The target is a bacterial protein described as a rhodanese-related sulfurtransferase, possibly a single domain of it. Its site is a surface of strands and adjoining loops, and the binder is a nanobody.

Target sequence: MSNLLTSLQNWYKSKCDGVWEHSYGIEIDTLDNPGWRVSLSGENNKKNINIFLERSDKNWVSIKADSNEFVAYGGIDNLDEMLHHALIWIKNEKIVLDD

Starting nanobody: EVQLLESGGGLVQPGGSLRLSCAASGFTFSFYGMSWVRQAPGKGPEWVSGINYIGDRIYYADSVQGRFTISRDNSKNTLYLQMNSLRAEDTAVYYCARTLHNGRSGRFYLVNSGSRGQGTLVTVSS

The site mixes acidic residues (Asp29, Asp32, Glu54, Asp57) with nonpolar and aromatic ones (Leu31, Pro34, Phe52, Trp60, Tyr73), polar Thr30, Asn33 and Ser62, and basic Arg37 and Lys64. Numbering is sequential along each chain and follows no antibody scheme. All structures and binding changes here come from computation, and none has been checked by experiment. Each candidate is compared with the parent sequence, meaning the best design so far.

Problem: Binder Thr28, in CDR1, hydrogen-bonds to target Glu54, while Gly114, in CDR3, has no lasting contact. What does T28L/G114V do?

Solution: The pair is predicted to be tolerated, and the parent sequence stays. Neither new residue keeps a hold on the target, suggesting that the threonine's bonds to Glu54 are dispensable.

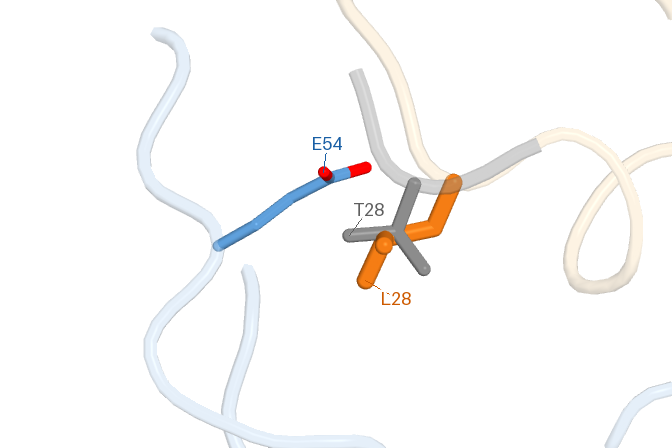
T28L beside target Glu54, with the old side chain gray, the new one orange and the target blue. The close-ups each come from a single predicted structure, whose polar contacts are dashed; a bond that most other predictions lack is treated as absent in the text.

Problem: Binder Asn52, in CDR2, grazes target Asp32, and Asn102, in CDR3, hydrogen-bonds to target Asp29. How does N52Y/N102L fare?

Solution: It ranks far worse and is dropped. No reliable pose emerges. Added bulk or lost polarity beside the aspartates could be responsible, but the mutations cannot be judged separately.

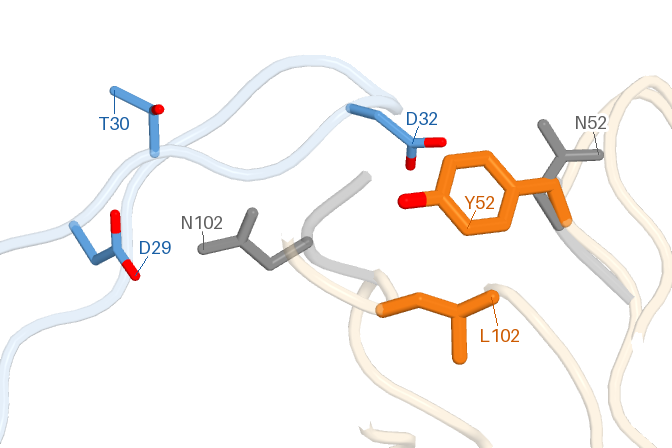
N52Y/N102L laid onto the parent's pose, with target Asp29, Thr30 and Asp32.

Problem: In CDR3, Asn102 bonds to target Asp29, while Arg104 forms a salt bridge with that aspartate and a hydrogen bond to target Thr30. What follows from N102Q/R104L?

Solution: Computed binding goes down sharply, and the parent sequence stands. The candidate cannot be placed with confidence. Leucine lacks arginine's charge and side-chain donors, a plausible cause, though the longer glutamine may also fit poorly.

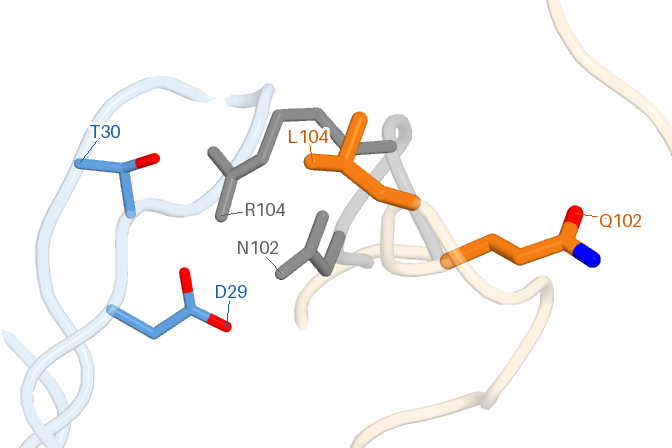
N102Q/R104L laid onto the parent's pose, with target Asp29 and Thr30.

Problem: Arg98, at the base of CDR3, rests against target Phe52. Does R98K matter?

Solution: The ranking hardly moves, so arginine stays. Lysine keeps the charge but only brushes Phe52, which suggests that this packing contributes little.

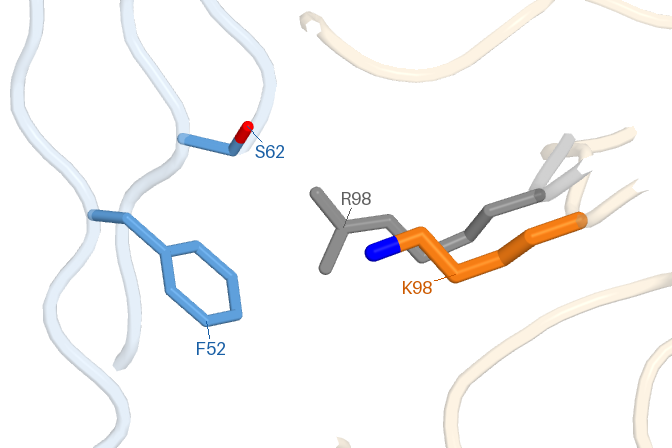
R98K with target Phe52 and Ser62.

Problem: Phe27, in CDR1, also lies against target Phe52. What happens with F27M?

Solution: The modelled interaction is about as strong as before, and the mutation is not kept. Methionine lightly touches target Phe52 and Glu54, so an aromatic pairing seems optional here.

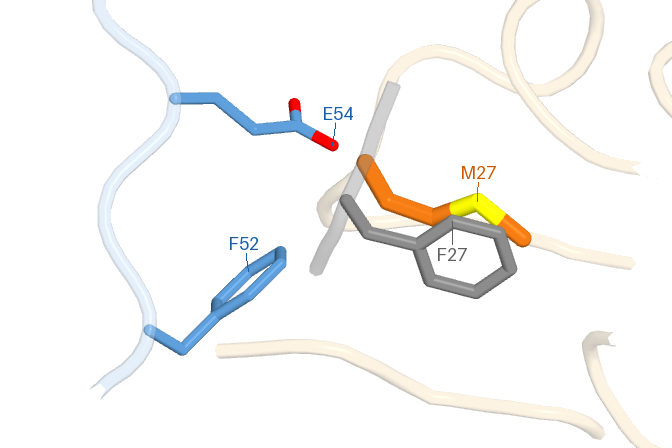
F27M with target Phe52 and Glu54.

Problem: Tyr109, in CDR3, lies across target Leu31, Arg37 and Tyr73. What is the effect of Y109V?

Solution: It is predicted to be severely damaging, and tyrosine is retained. There is no dependable pose to inspect, but valine is probably too short to cover the surface that the broad ring spans.

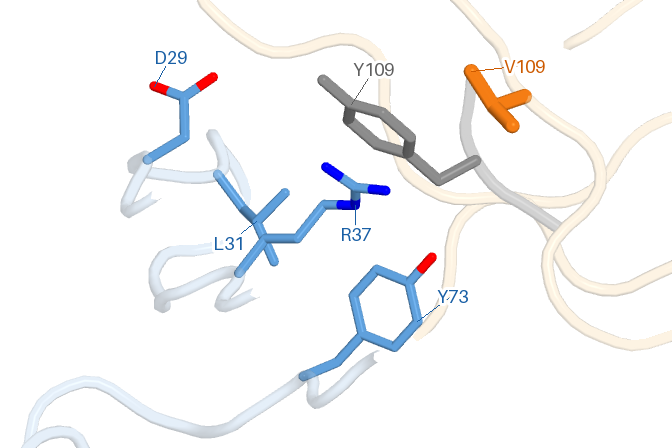
Y109V laid onto the parent's pose, with target Asp29, Leu31, Arg37 and Tyr73.

Problem: Tyr53, in CDR2, sits against target Asp32 and Asn33, and binder Asn102 bonds to target Asp29. How does Y53F/N102Q rank?

Solution: Far worse, so it is discarded. Removing a hydroxyl and lengthening an amide leave no trustworthy pose. Suspicion falls on position 102, shared by three badly ranked candidates, although none changes it alone.

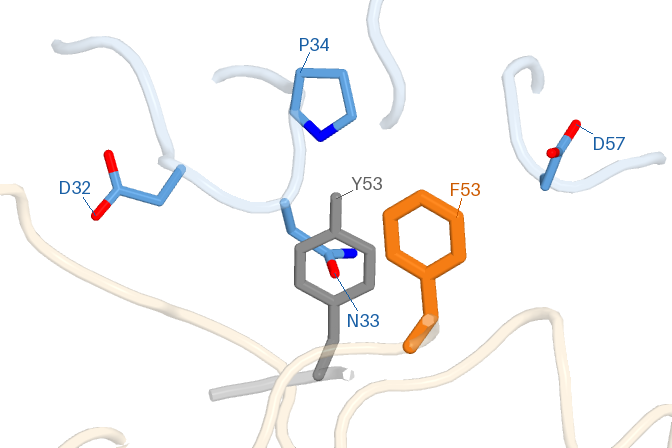
Y53F with target Asp32, Asn33, Pro34 and Asp57.

Problem: Leu100, in CDR3, nestles against target Leu31, Trp60 and Tyr73. What does L100V do?

Solution: Computed binding goes up, and this becomes the parent sequence. Valine contacts target Leu31, Asn33 and Tyr73. Binder Tyr32 now meets target Phe52, and the backbone of binder Gly103 bonds to target Asp32, while binder His101 loses its packing on Asp32 and Asn102 its bond to target Asp29. The smaller side chain may let the loop settle differently in this background, though the contacts do not clearly explain the gain.

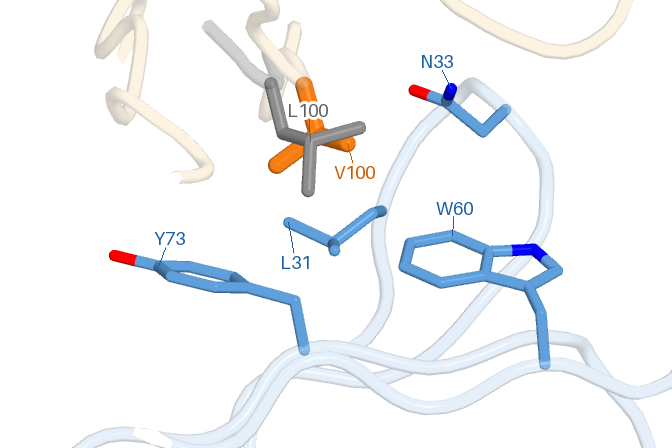
L100V with target Leu31, Asn33, Trp60 and Tyr73.

Problem: Gly103, in CDR3, now makes a backbone hydrogen bond to target Asp32. What comes of G103R?

Solution: The modelled interaction gets weaker, and glycine stays. Despite its complementary charge, arginine only skims Asp32, and the backbone bond disappears. Binder Arg104 loses a bond to target Thr30, while binder Asn102 gains one to that residue's backbone. A long side chain may disturb this stretch of the loop.

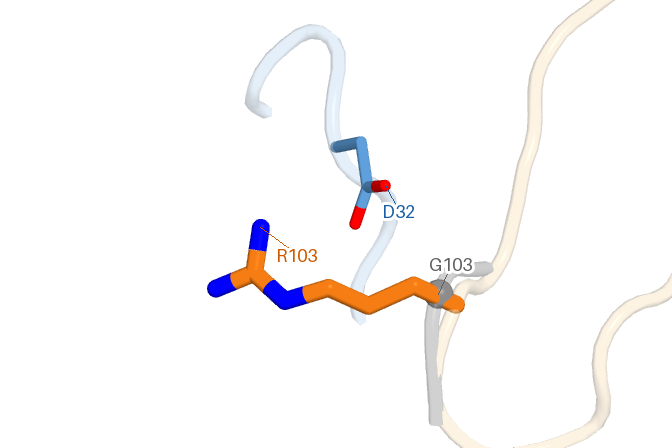
G103R with target Asp32.

Problem: In the current parent sequence, Tyr53 of CDR2 makes only glancing contact with target Asn33. How does Y53R fare?

Solution: It is predicted to be advantageous and is carried forward. Arginine hydrogen-bonds to the Asn33 backbone and forms a salt bridge with target Asp57. The gain probably comes from engaging a loop that tyrosine was scarcely using.

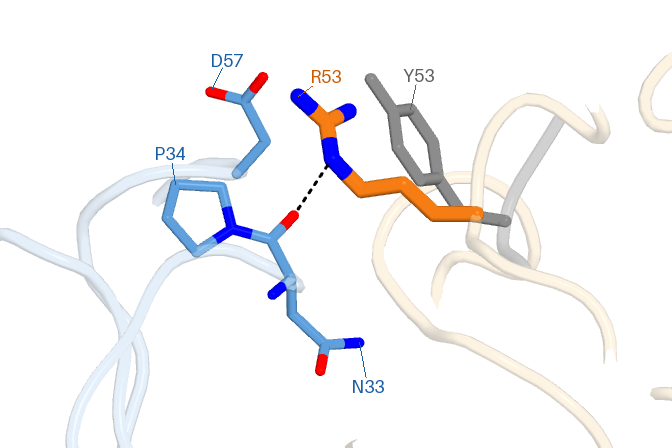
Y53R with target Asn33, Pro34 and Asp57.

Problem: With Arg53 in place, binder Gly103 just grazes target Asp32. What does G103P change?

Solution: Computed binding stays about level, and the parent sequence is unchanged. Proline fits against Asp32. Elsewhere, binder Thr28 switches its bonding from target Glu54 to Asp57, binder Arg98 forms a salt bridge with Glu54, and binder Val111 replaces Phe27 against target Phe52. These exchanges may roughly cancel.

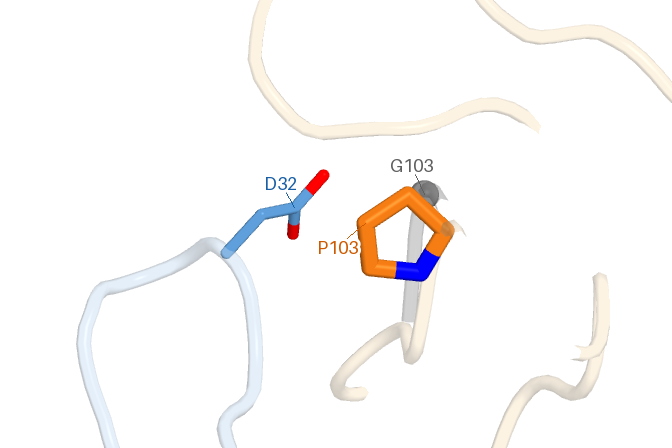
G103P with target Asp32.

Problem: Binder Gly103 still grazes target Asp32, and Ser113, late in CDR3, has no stable partner. What about G103P/S113E?

Solution: This candidate ranks better, and both mutations enter the parent sequence. Proline meets Asp32 with the same surrounding rearrangements as before, and Glu113 forms a salt bridge with target Lys64. Since G103P alone is neutral, the new charge pair is the likely source of the gain, though S113E is not tried without proline.

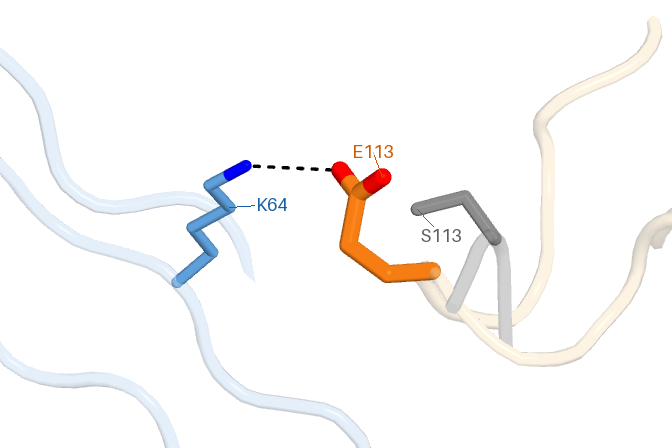
S113E beside target Lys64, with the old binder laid onto the new pose.

Problem: Arg104, in CDR3, now hydrogen-bonds to the backbone and side chain of target Thr30. What does R104D do?

Solution: Computed binding goes down, so arginine remains. Aspartate finds no steady partner, and contacts around target Phe52 and Glu54 shift back toward their starting arrangement. Its side chain cannot donate arginine's hydrogen bonds and may be repelled by nearby target Asp29.

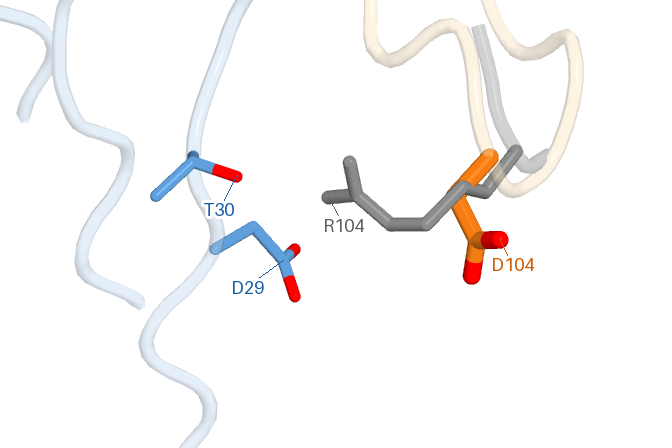
R104D with target Asp29 and Thr30.

Problem: His101, in CDR3, leans on target Asp32 and pairs with it backbone to backbone. How does H101I compare?

Solution: It ranks worse and is set aside. The backbone bond survives, but the packing is lost, as are binder Val100's contact with target Asn33 and binder Arg98's salt bridge. CDR1 regains contacts with target Glu54. A flat, polar ring probably suits the aspartate better than a branched hydrocarbon does.

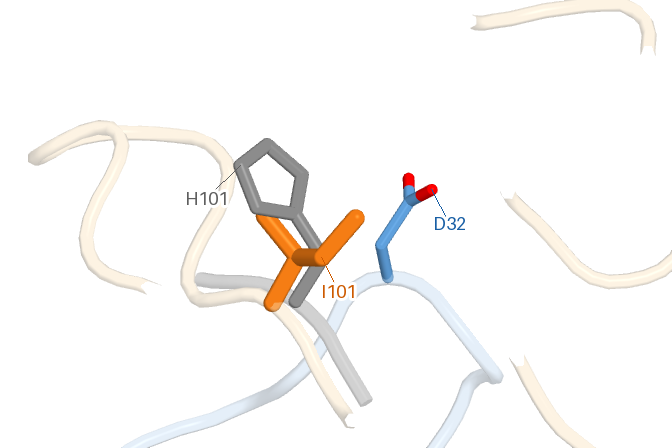
H101I with target Asp32.

Problem: Asn112, in CDR3, rests on target Phe52. What is the result of N112D?

Solution: The mutation is predicted to be tolerated, without a gain that would carry it forward. Aspartate leaves Phe52 and barely reaches target Lys64, while binder Phe27 takes over from Val111 at Phe52 and Thr28 from Arg98 at target Glu54. The added charge seems poorly placed for a salt bridge.

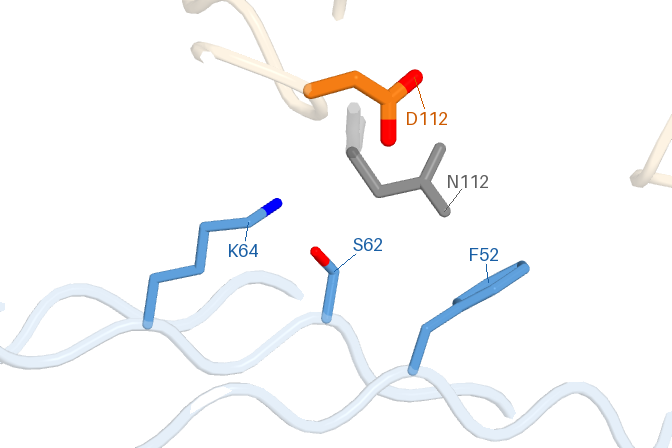
N112D with target Phe52, Ser62 and Lys64.

Problem: Binder Val100 now contacts target Leu31, Asn33, Trp60 and Tyr73. What happens when V100L restores the original residue?

Solution: The candidate ranks about the same, and valine stays. Leucine keeps all of these contacts except Asn33. Valine's earlier advantage therefore appears to depend on the surrounding sequence.

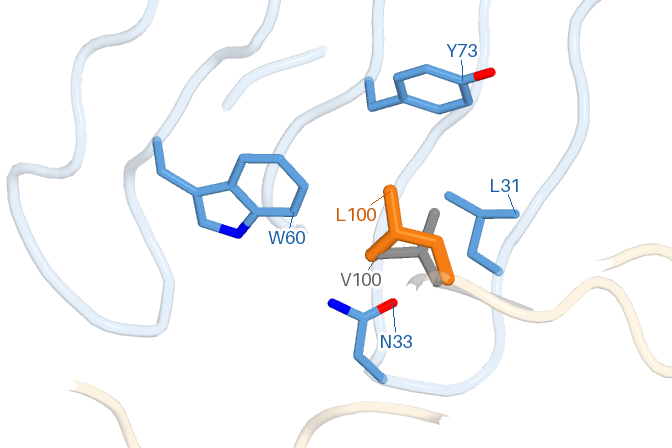
V100L with target Leu31, Asn33, Trp60 and Tyr73.

Problem: Arg53, in CDR2, now lies against target Asn33 and bonds to its backbone, without the earlier salt bridge. What does R53W do?

Solution: Computed binding is essentially unchanged, and arginine is kept. Tryptophan bonds to the backbone of target Asp32 and covers Asp32 and Asn33. Binder Asn52 gains a bond to Asp32 and binder Tyr32 meets target Trp60, while binder Val100 leaves Asn33. Reaching this loop's backbone with a donor may matter more than charge.

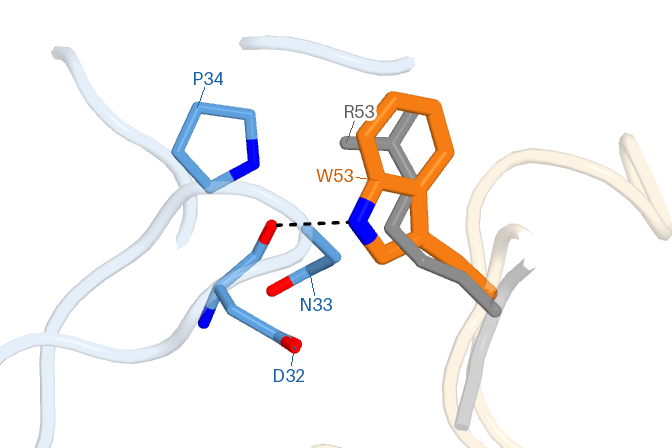
R53W with target Asp32, Asn33 and Pro34.

The best design overall carries Y53R/L100V/G103P/S113E. It ranks far better than the start, and its interface is predicted with confidence.

Final nanobody: EVQLLESGGGLVQPGGSLRLSCAASGFTFSFYGMSWVRQAPGKGPEWVSGINRIGDRIYYADSVQGRFTISRDNSKNTLYLQMNSLRAEDTAVYYCARTVHNPRSGRFYLVNEGSRGQGTLVTVSS

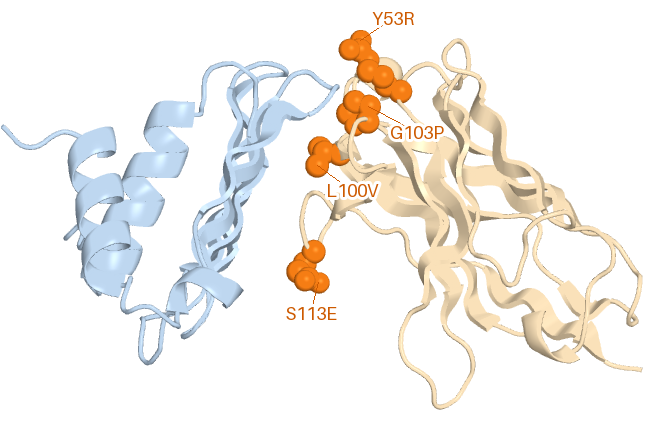
The final complex, with the target pale blue, the binder pale orange and the side chains that differ from the start as orange spheres.

The predictions favor a binder that works mainly through CDR3. They call for an aliphatic residue at 100, valine or leucine, against target Leu31, Trp60 and Tyr73, and for tyrosine's broad ring at 109 against target Arg37 and Tyr73. Along the target's stretch from Asp29 to Asn33, they favor histidine at binder position 101, compact glycine or proline at 103, and arginine at 104. Keeping binder Asn102 is prudent, although its role is never isolated.

Around this core, the predictions favor glutamate at 113 to pair with target Lys64, and a large hydrogen-bond donor at CDR2 position 53, arginine or tryptophan, to reach the target's loop backbone. Binder positions 27, 28, 98, 112 and 114 accept the substitutions tried with little predicted effect. The changes to avoid, by these computations, are a small side chain at 109, a negative charge at 104, a long side chain at 103 and a branched nonpolar residue at 101.